A nanobody against a bacterial ArsR-family transcriptional regulator

The target, an ArsR-family regulator or one domain of it, had this sequence: MGTAHDYARVFNALGDPTRRVIVERVSEGPVSVSDLAKPLKMTLAAVVQHIQVLEASGLVRTRKVGRVRTCSLRAKGFAPATDWMAARKSLWEKKLDRLGALLDEEE

The starting nanobody, numbered sequentially along its chain, was: QVQLVESGGGLAKPGGSLRLSCVATGTISEVITSGWYRQAPGKDRELVAEIYGNGSTDYADSVKGRFTISRDDAKNAVYLQMSDLKSEDTAVYYCNIKLLGPSGEYDPSDEYWGQGTRVTVSS

A model of the two together, with the target as the first chain:
């Protein structure tokens, strides 16, 4: 279950449009760090910095396969953010239940 | 500029427990991940457990429910509590820490490895 720290890192990581593009690309399968850099108008070093932010947030994992470092999606990393959002929706649903009860009493 | 000091390995009986410790010293930037890998004789090094900057964890299927990774950020330490040890857990265990750094690759300037600590599980 996520904490304030956990979901804040996820939301911060996804707030950047470049990092969203990276996440979209790796969601289709593992991609080398160098291959991620090619379609972006960025240095390899700048792309690595984005990947480091994503990995620290738990959204991606990098590992060396032979001489190549690959980046892959870590789907369970979304949970802190999605759990937080679901909790907000649950509060709204409870308010609707209370309104329904009040309307029944007012007949 | 970062050194990793591992401890806690040794000989255990099946069903026993060990606790591995890894303490990082030197100039420690923000930790991206901390983890434990192991290498048995004749096999490739494999991930055992990993903890991410946000506290989320991953475990190898073979150790789920038996091993627990944790960290102490104040001490720059990462721990592996190993319980219900089995003979297949026999390996050299390596601490791994990825730090936020200036390198364009995670290897080797951004990633640090310990020297390894041997764990032997035998009756």
């Amino acid at each position: 279950m996520g904490t304030a720290h956990d979901y804040a890192r996820v939301f911060n990581a996804l707030g950047d449009p470049t990092r969203r593009v990276i996440v979209e690309r790796v969601s289709e399968g593992p991609v080398s760090v160098s291959d991620l850099a090619k379609p972006l108008k960025m240095t390899l070093a700048a792309v690595v910095q984005h990947i480091q932010v994503l990995e620290a947030s738990g959204l991606v994992r990098t590992r060396k396969v032979g001489r190549v470092r690959t980046c892959s999606l870590r789907a369970k990393g979304f949970a802190p953010a999605t759990d937080w959002m679901a909790a907000r929706k649950s509060l709204w649903e409870k308010k609707l239940d209370r309104l329904g009860a009040l309307l029944d009493e007012e007949e | 500029q970062v050194q990793l000091v591992e401890s806690g390995g040794g000989l255990a009986k099946p069903g026993g427990s060990l606790r591995l410790s890894c303490v990082a010293t030197g100039t420690i930037s923000e930790v991206i991940t901390s983890g434990w890998y192991r290498q048995a004789p004749g096999k490739d090094r494999e991930l055992v457990a990993e903890i991410y900057g946000n506290g989320s964890t991953d475990y190898a299927d073979s150790v789920k429910g038996r091993f627990t990774i944790s960290r102490d950020d104040a001490k720059n330490a990462v721990y592996l509590q190993m319980s219900d040890l089995k003979s297949e857990d026999t390996a050299v265990y390596y601490c791994n820490i990825k730090l936020l750094g200036p390198s364009g690759e995670y290897d080797p300037s951004d990633e640090y490895w310990g020297q390894g600590t041997r764990v032997t599980v035998s009756s």

The site spanned a helical surface bearing the target's Gln52, Glu55 and Ala56, and neighbouring strands and loops rich in basic residues, including Arg61, Arg69 and Arg74. All three of the nanobody's complementarity-determining regions (CDRs) reached it. Every structure and binding outcome here was computed, and none was measured. Each variant was made from the working design, the best so far, and compared with it.

With Asp58Leu in CDR2, predicted binding fell sharply. The aspartate had rested against the target's Arg74 and formed salt bridges with it and Lys76. The variant could not be placed reliably on the target, probably because leucine offered this basic patch no countercharge.

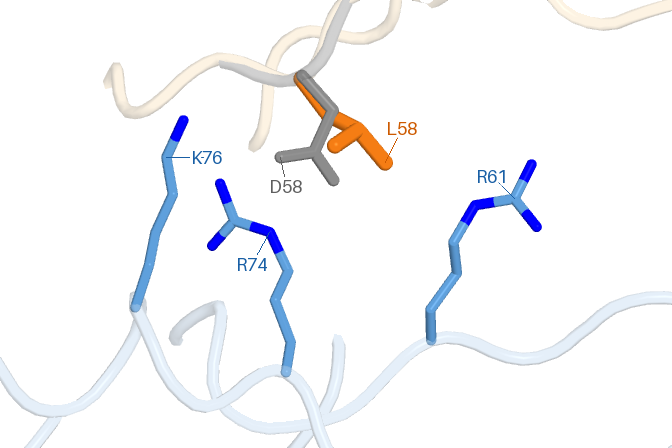
Asp58Leu overlaid on the earlier pose near target Arg61, Arg74 and Lys76, with the old side chain gray, the new one orange and target residues blue. These views use one predicted model apiece and draw its polar contacts as dashes; the description keeps to bonds found in a majority of the models.

When the binder carried Gly104Asp in CDR3, its predicted affinity held steady. Neither residue made a lasting contact. Elsewhere, the binder's Tyr52 gained hydrogen bonds to target Arg61 and Arg74, its Gly53 backbone gained one to Arg9, and its Tyr37 lost one to Arg61, with no evident net benefit.

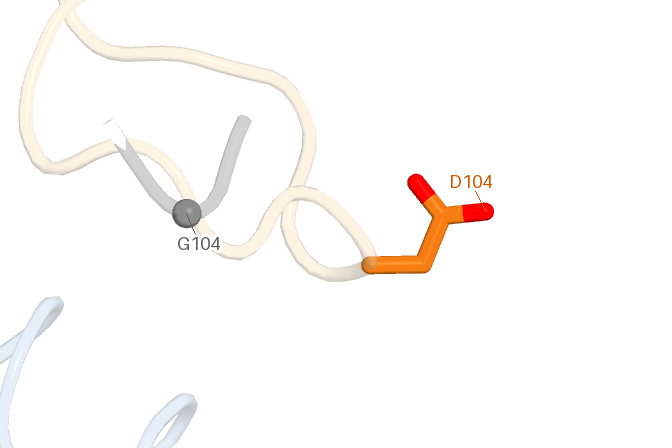
Gly104Asp, with the old binder overlaid on the new pose and no target residue close enough to draw.

Owing to Thr33Tyr + Tyr52Phe, the modelled complex strengthened, and this became the working design. In CDR1, Thr33 had packed against the target's Glu55, which the tyrosine only grazed. In CDR2, Phe52 kept its predecessor's contacts with target Glu55, Gly58 and Arg74, suggesting that the hydroxyl was dispensable. The binder's Asp58 traded packing on Arg74 for a salt bridge to Arg61, and its Tyr106 reached Leu44, while the Ile32 contact with Glu55 and the Tyr37 bond to Arg61 were lost. Neither swap could be credited alone.

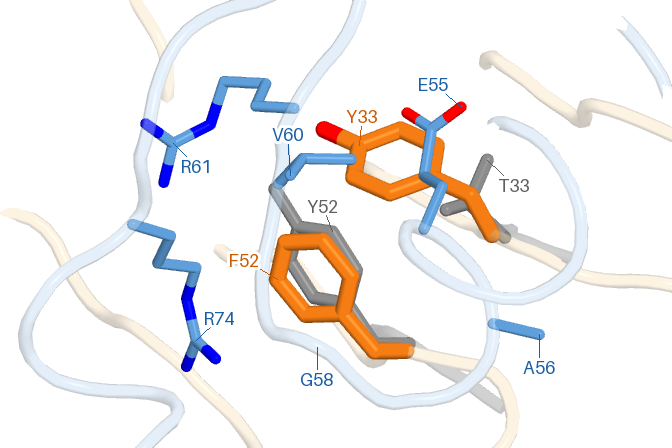
Thr33Tyr + Tyr52Phe, with target residues including Glu55, Gly58, Arg61 and Arg74.

The Pro108Tyr variant outperformed the working design in predicted binding and replaced it. This CDR3 proline had only skimmed the target's Lys64 and Arg69, whereas tyrosine lay against target Val33, Val48, Thr62 and Arg69. The larger ring probably covered nonpolar surface that proline could not reach.

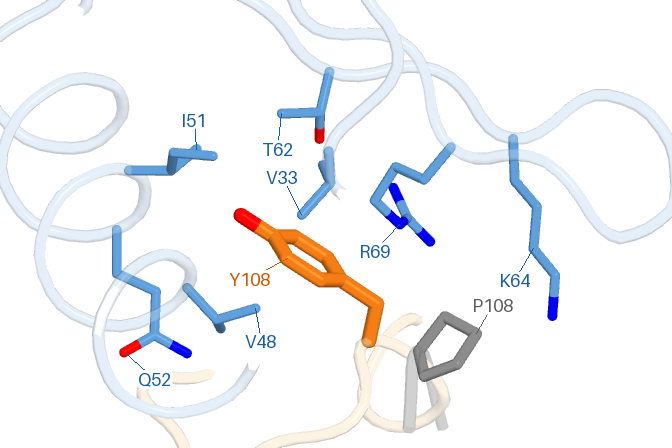
Pro108Tyr, with target residues including Val33, Val48, Thr62 and Arg69.

With Lys98Met in CDR3, computed binding dropped steeply. The lysine had packed against the target's Glu55, formed a salt bridge with it, and hydrogen-bonded to the backbone and side chain of Thr62. Methionine, similar in length but uncharged, gave no dependable binding arrangement. Those polar bonds apparently outweighed any repulsion from the target's nearby Arg63 and Arg69.

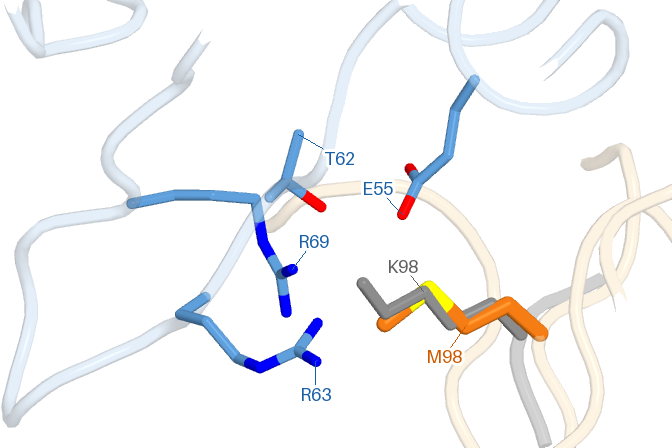
Lys98Met, with target Glu55, Thr62, Arg63 and Arg69.

Given Leu100Lys in CDR3, the binder's expected affinity was about unchanged. Leucine had leaned on the target's Gln52, which lysine scarcely met, and the binder's Tyr108 lost contact with Thr62. The leucine's packing seemed to have contributed little, and the swap was not kept.

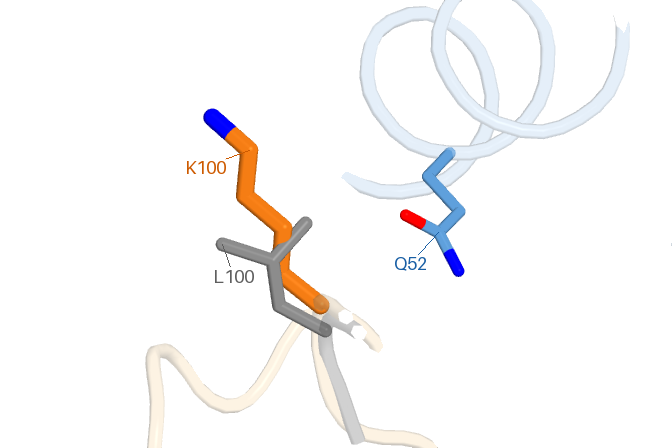
Leu100Lys beside target Gln52.

Owing to Asp58Leu + Gly104Ser, the predicted complex weakened greatly, and no trustworthy pose emerged. The binder's Asp58 had by now been bridging target Arg61, Arg74 and Lys76, while Gly104 only brushed Ala45. Since Asp58Leu had been similarly damaging alone, the lost carboxylate was the likely cause.

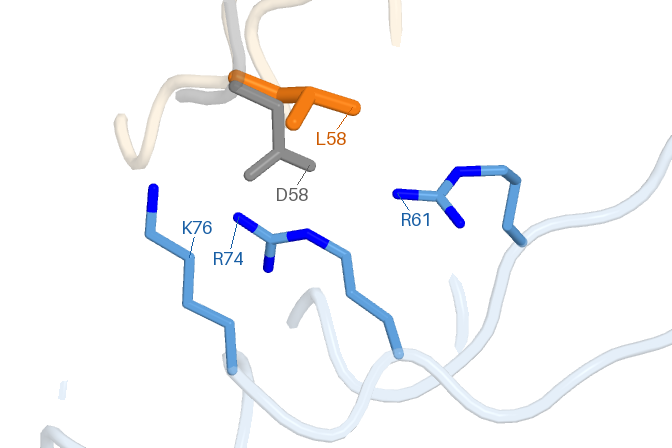
Asp58Leu overlaid on the earlier pose near target Arg61, Arg74 and Lys76.

The Phe52His variant underperformed the working design in modelled binding. Histidine still lay against the target's Gly58 and Arg74, but replaced packing on Glu55 with a hydrogen bond to its backbone. The binder also lost a salt bridge from Glu50 to Arg63 and the Tyr108 contact with Thr62, though Lys98 was no longer close to Arg63. The smaller, more polar ring probably covered this surface less well than phenylalanine or tyrosine.

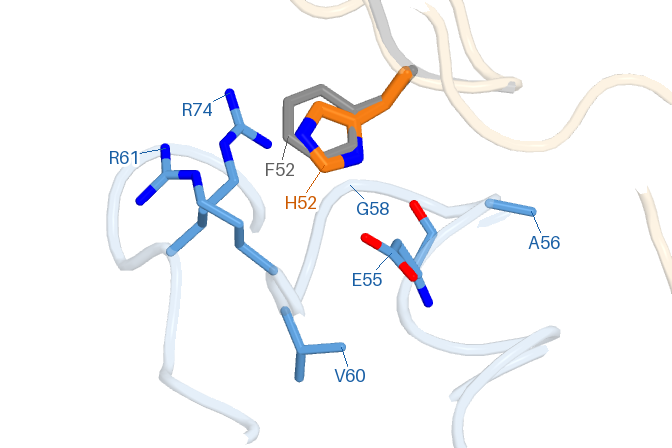
Phe52His, with target residues including Glu55, Gly58 and Arg74.

With Leu100Phe in place, predicted binding rose, and the swap joined the working design. Where leucine had met only the target's Gln52, phenylalanine also reached Val53 and Ala56. The binder's Ile32 regained Glu55, while Tyr108 lost Thr62. The broad ring appeared to use a hydrophobic patch on the helix that neither leucine nor lysine had engaged.

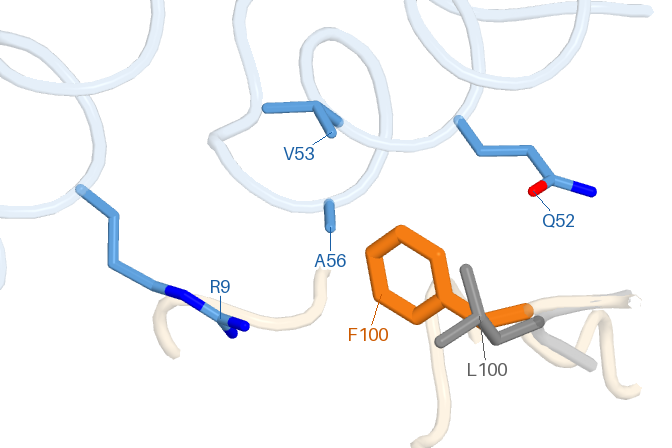
Leu100Phe, with target Arg9, Gln52, Val53 and Ala56.

When the binder carried Phe100Asp, its computed affinity fell. Aspartate gave up the target's Val53 and Ala56 and made only glancing contact with Gln52, and the binder's Ile32 slipped off Glu55. A short, charged side chain was presumably ill suited to this patch, despite the target's many basic residues.

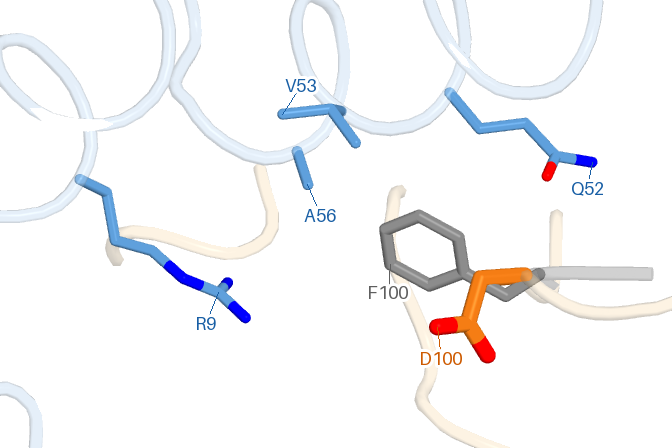
Phe100Asp, with target Arg9, Gln52, Val53 and Ala56.

With Pro102Asp + Gly104Asp, the modelled complex stayed about as strong as before. Neither CDR3 position engaged the target consistently, before or after, so the new charges had no steady partners. The binder's Ile32 again lost Glu55, suggesting that this contact mattered little by itself. The pair was not kept.

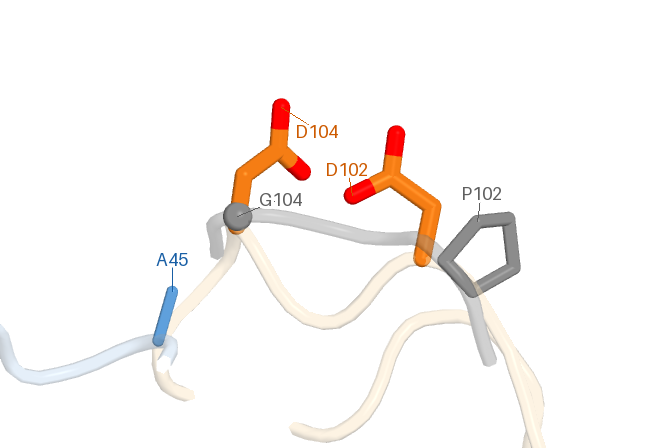
Pro102Asp + Gly104Asp, with target Ala45.

The Glu30Leu + Ser56Asp variant fell short of the working design in predicted binding. In CDR1, Glu30 had formed a salt bridge with the target's Arg9, and leucine found no lasting partner. In CDR2, Asp56 turned the serine's hydrogen bond to Arg74 into a salt bridge. However, the binder's Thr57 lost its backbone bond to Arg74, Phe100 left target Ala56, and Ile32 left Glu55. The new ion pair apparently did not cover these losses, though the swaps' separate effects remained unknown.

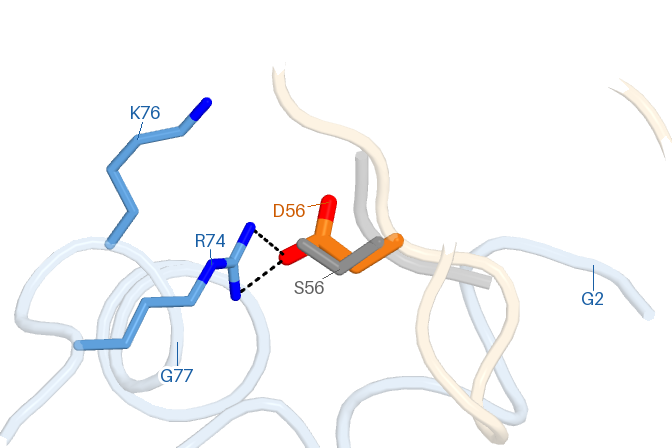
Ser56Asp, with target residues including Arg74 and Lys76.

With Asp58Ser + Tyr106Phe, expected binding fell drastically, and the binder's position became uncertain. Serine could not reproduce the aspartate's salt bridges to target Arg61, Arg74 and Lys76. In CDR3, phenylalanine removed the hydroxyl from a ring that had packed against target Leu44. The lost charge was the likelier cause, given Asp58Leu, but a contribution from Tyr106Phe could not be excluded.

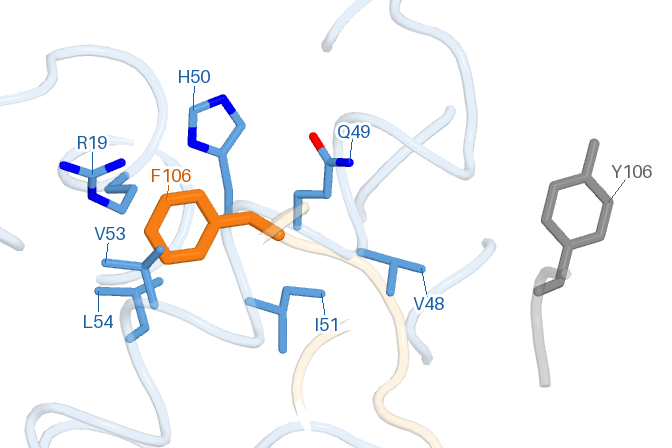
Tyr106Phe overlaid on the earlier pose, with target residues including Val48, Gln49 and His50.

When the binder carried Pro102Asp alone, its predicted affinity held level. Neither proline nor aspartate had a persistent partner on the target, as in the earlier paired swap, and the working design was retained.

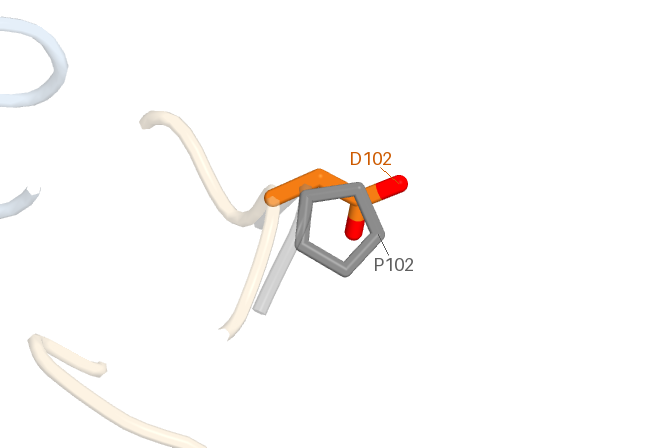
Pro102Asp, with no target residue close enough to draw.

Owing to Ile32Lys in CDR1, the computed complex weakened substantially. Isoleucine had packed against the target's Gln52, Glu55 and Ala56. Lysine kept Gln52 and Ala56 and added a hydrogen bond to Gln52, but lost Glu55 and formed no salt bridge with it. These modest changes did not explain so large a drop, though shielding a charge from water may have been costly.

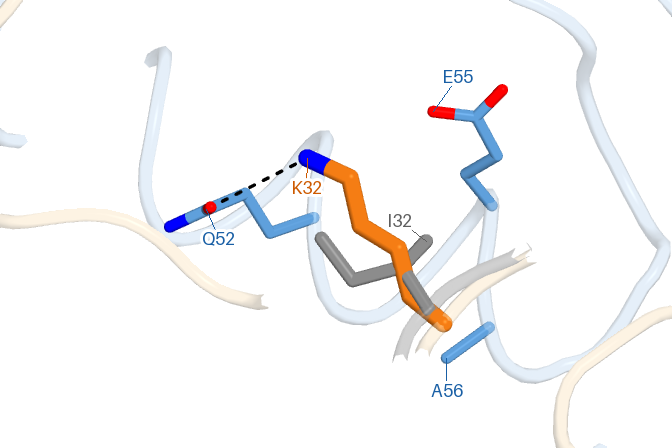
Ile32Lys, with target Gln52, Glu55 and Ala56.

The Gly104Asp variant, made now on the later working design, paralleled it in predicted binding. Once again neither residue held a contact with the target, and the swap was not adopted.

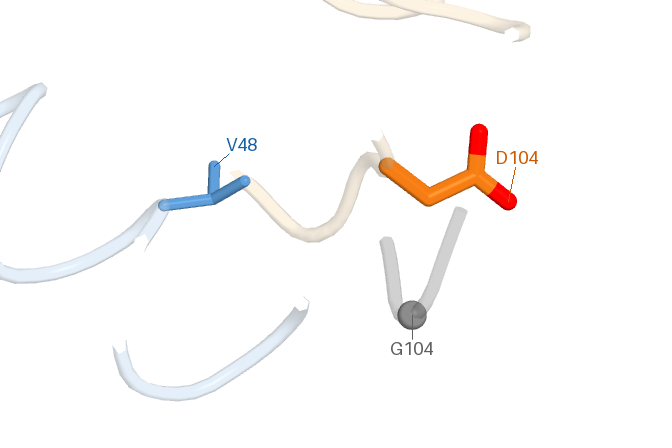
Gly104Asp, with the old binder overlaid on the new pose and target Val48 drawn.

The best design overall carried Thr33Tyr + Tyr52Phe + Leu100Phe + Pro108Tyr and was predicted to bind far better than the starting nanobody, with a confidently modelled interface. In that model, its Tyr108 lay against target Val48, Gln52 and Arg69 and hydrogen-bonded to Glu55. Its sequence was: QVQLVESGGGLAKPGGSLRLSCVATGTISEVIYSGWYRQAPGKDRELVAEIFGNGSTDYADSVKGRFTISRDDAKNAVYLQMSDLKSEDTAVYYCNIKLFGPSGEYDYSDEYWGQGTRVTVSS

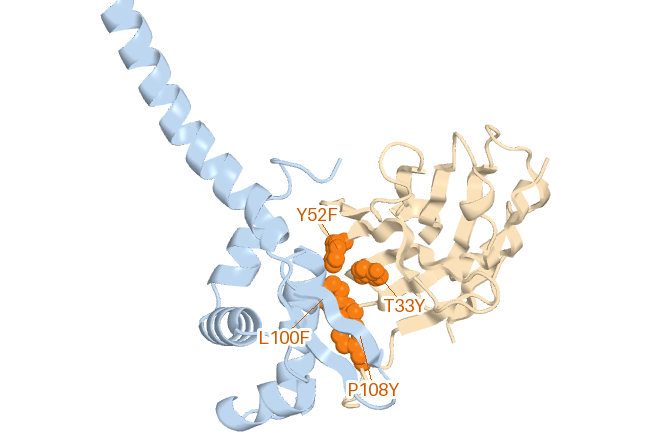
The final complex, with the target pale blue, the binder pale orange and the side chains that differ from the start as orange spheres.

For this target, the predictions favored matched charges at specific points. The binder needed an acid at position 58, facing target Arg61, Arg74 and Lys76, and lysine at 98, facing Glu55 and Thr62. The binder's Glu30, Glu50, Asp107 and Glu111 supplied further salt bridges, and its Gly53 and Asn54 made backbone hydrogen bonds to target Ala56, although none of these was tested alone.

Around the target's Gln52 helix, the predictions favored nonpolar and aromatic side chains: isoleucine at binder position 32, phenylalanine at 52 and 100, and tyrosine at 108. They argued against neutralizing 58 or 98 and against lysine at 32, histidine at 52 or aspartate at 100, even where a new hydrogen bond formed. Acids at 102 and 104 were tolerated but, lacking partners, brought no predicted gain.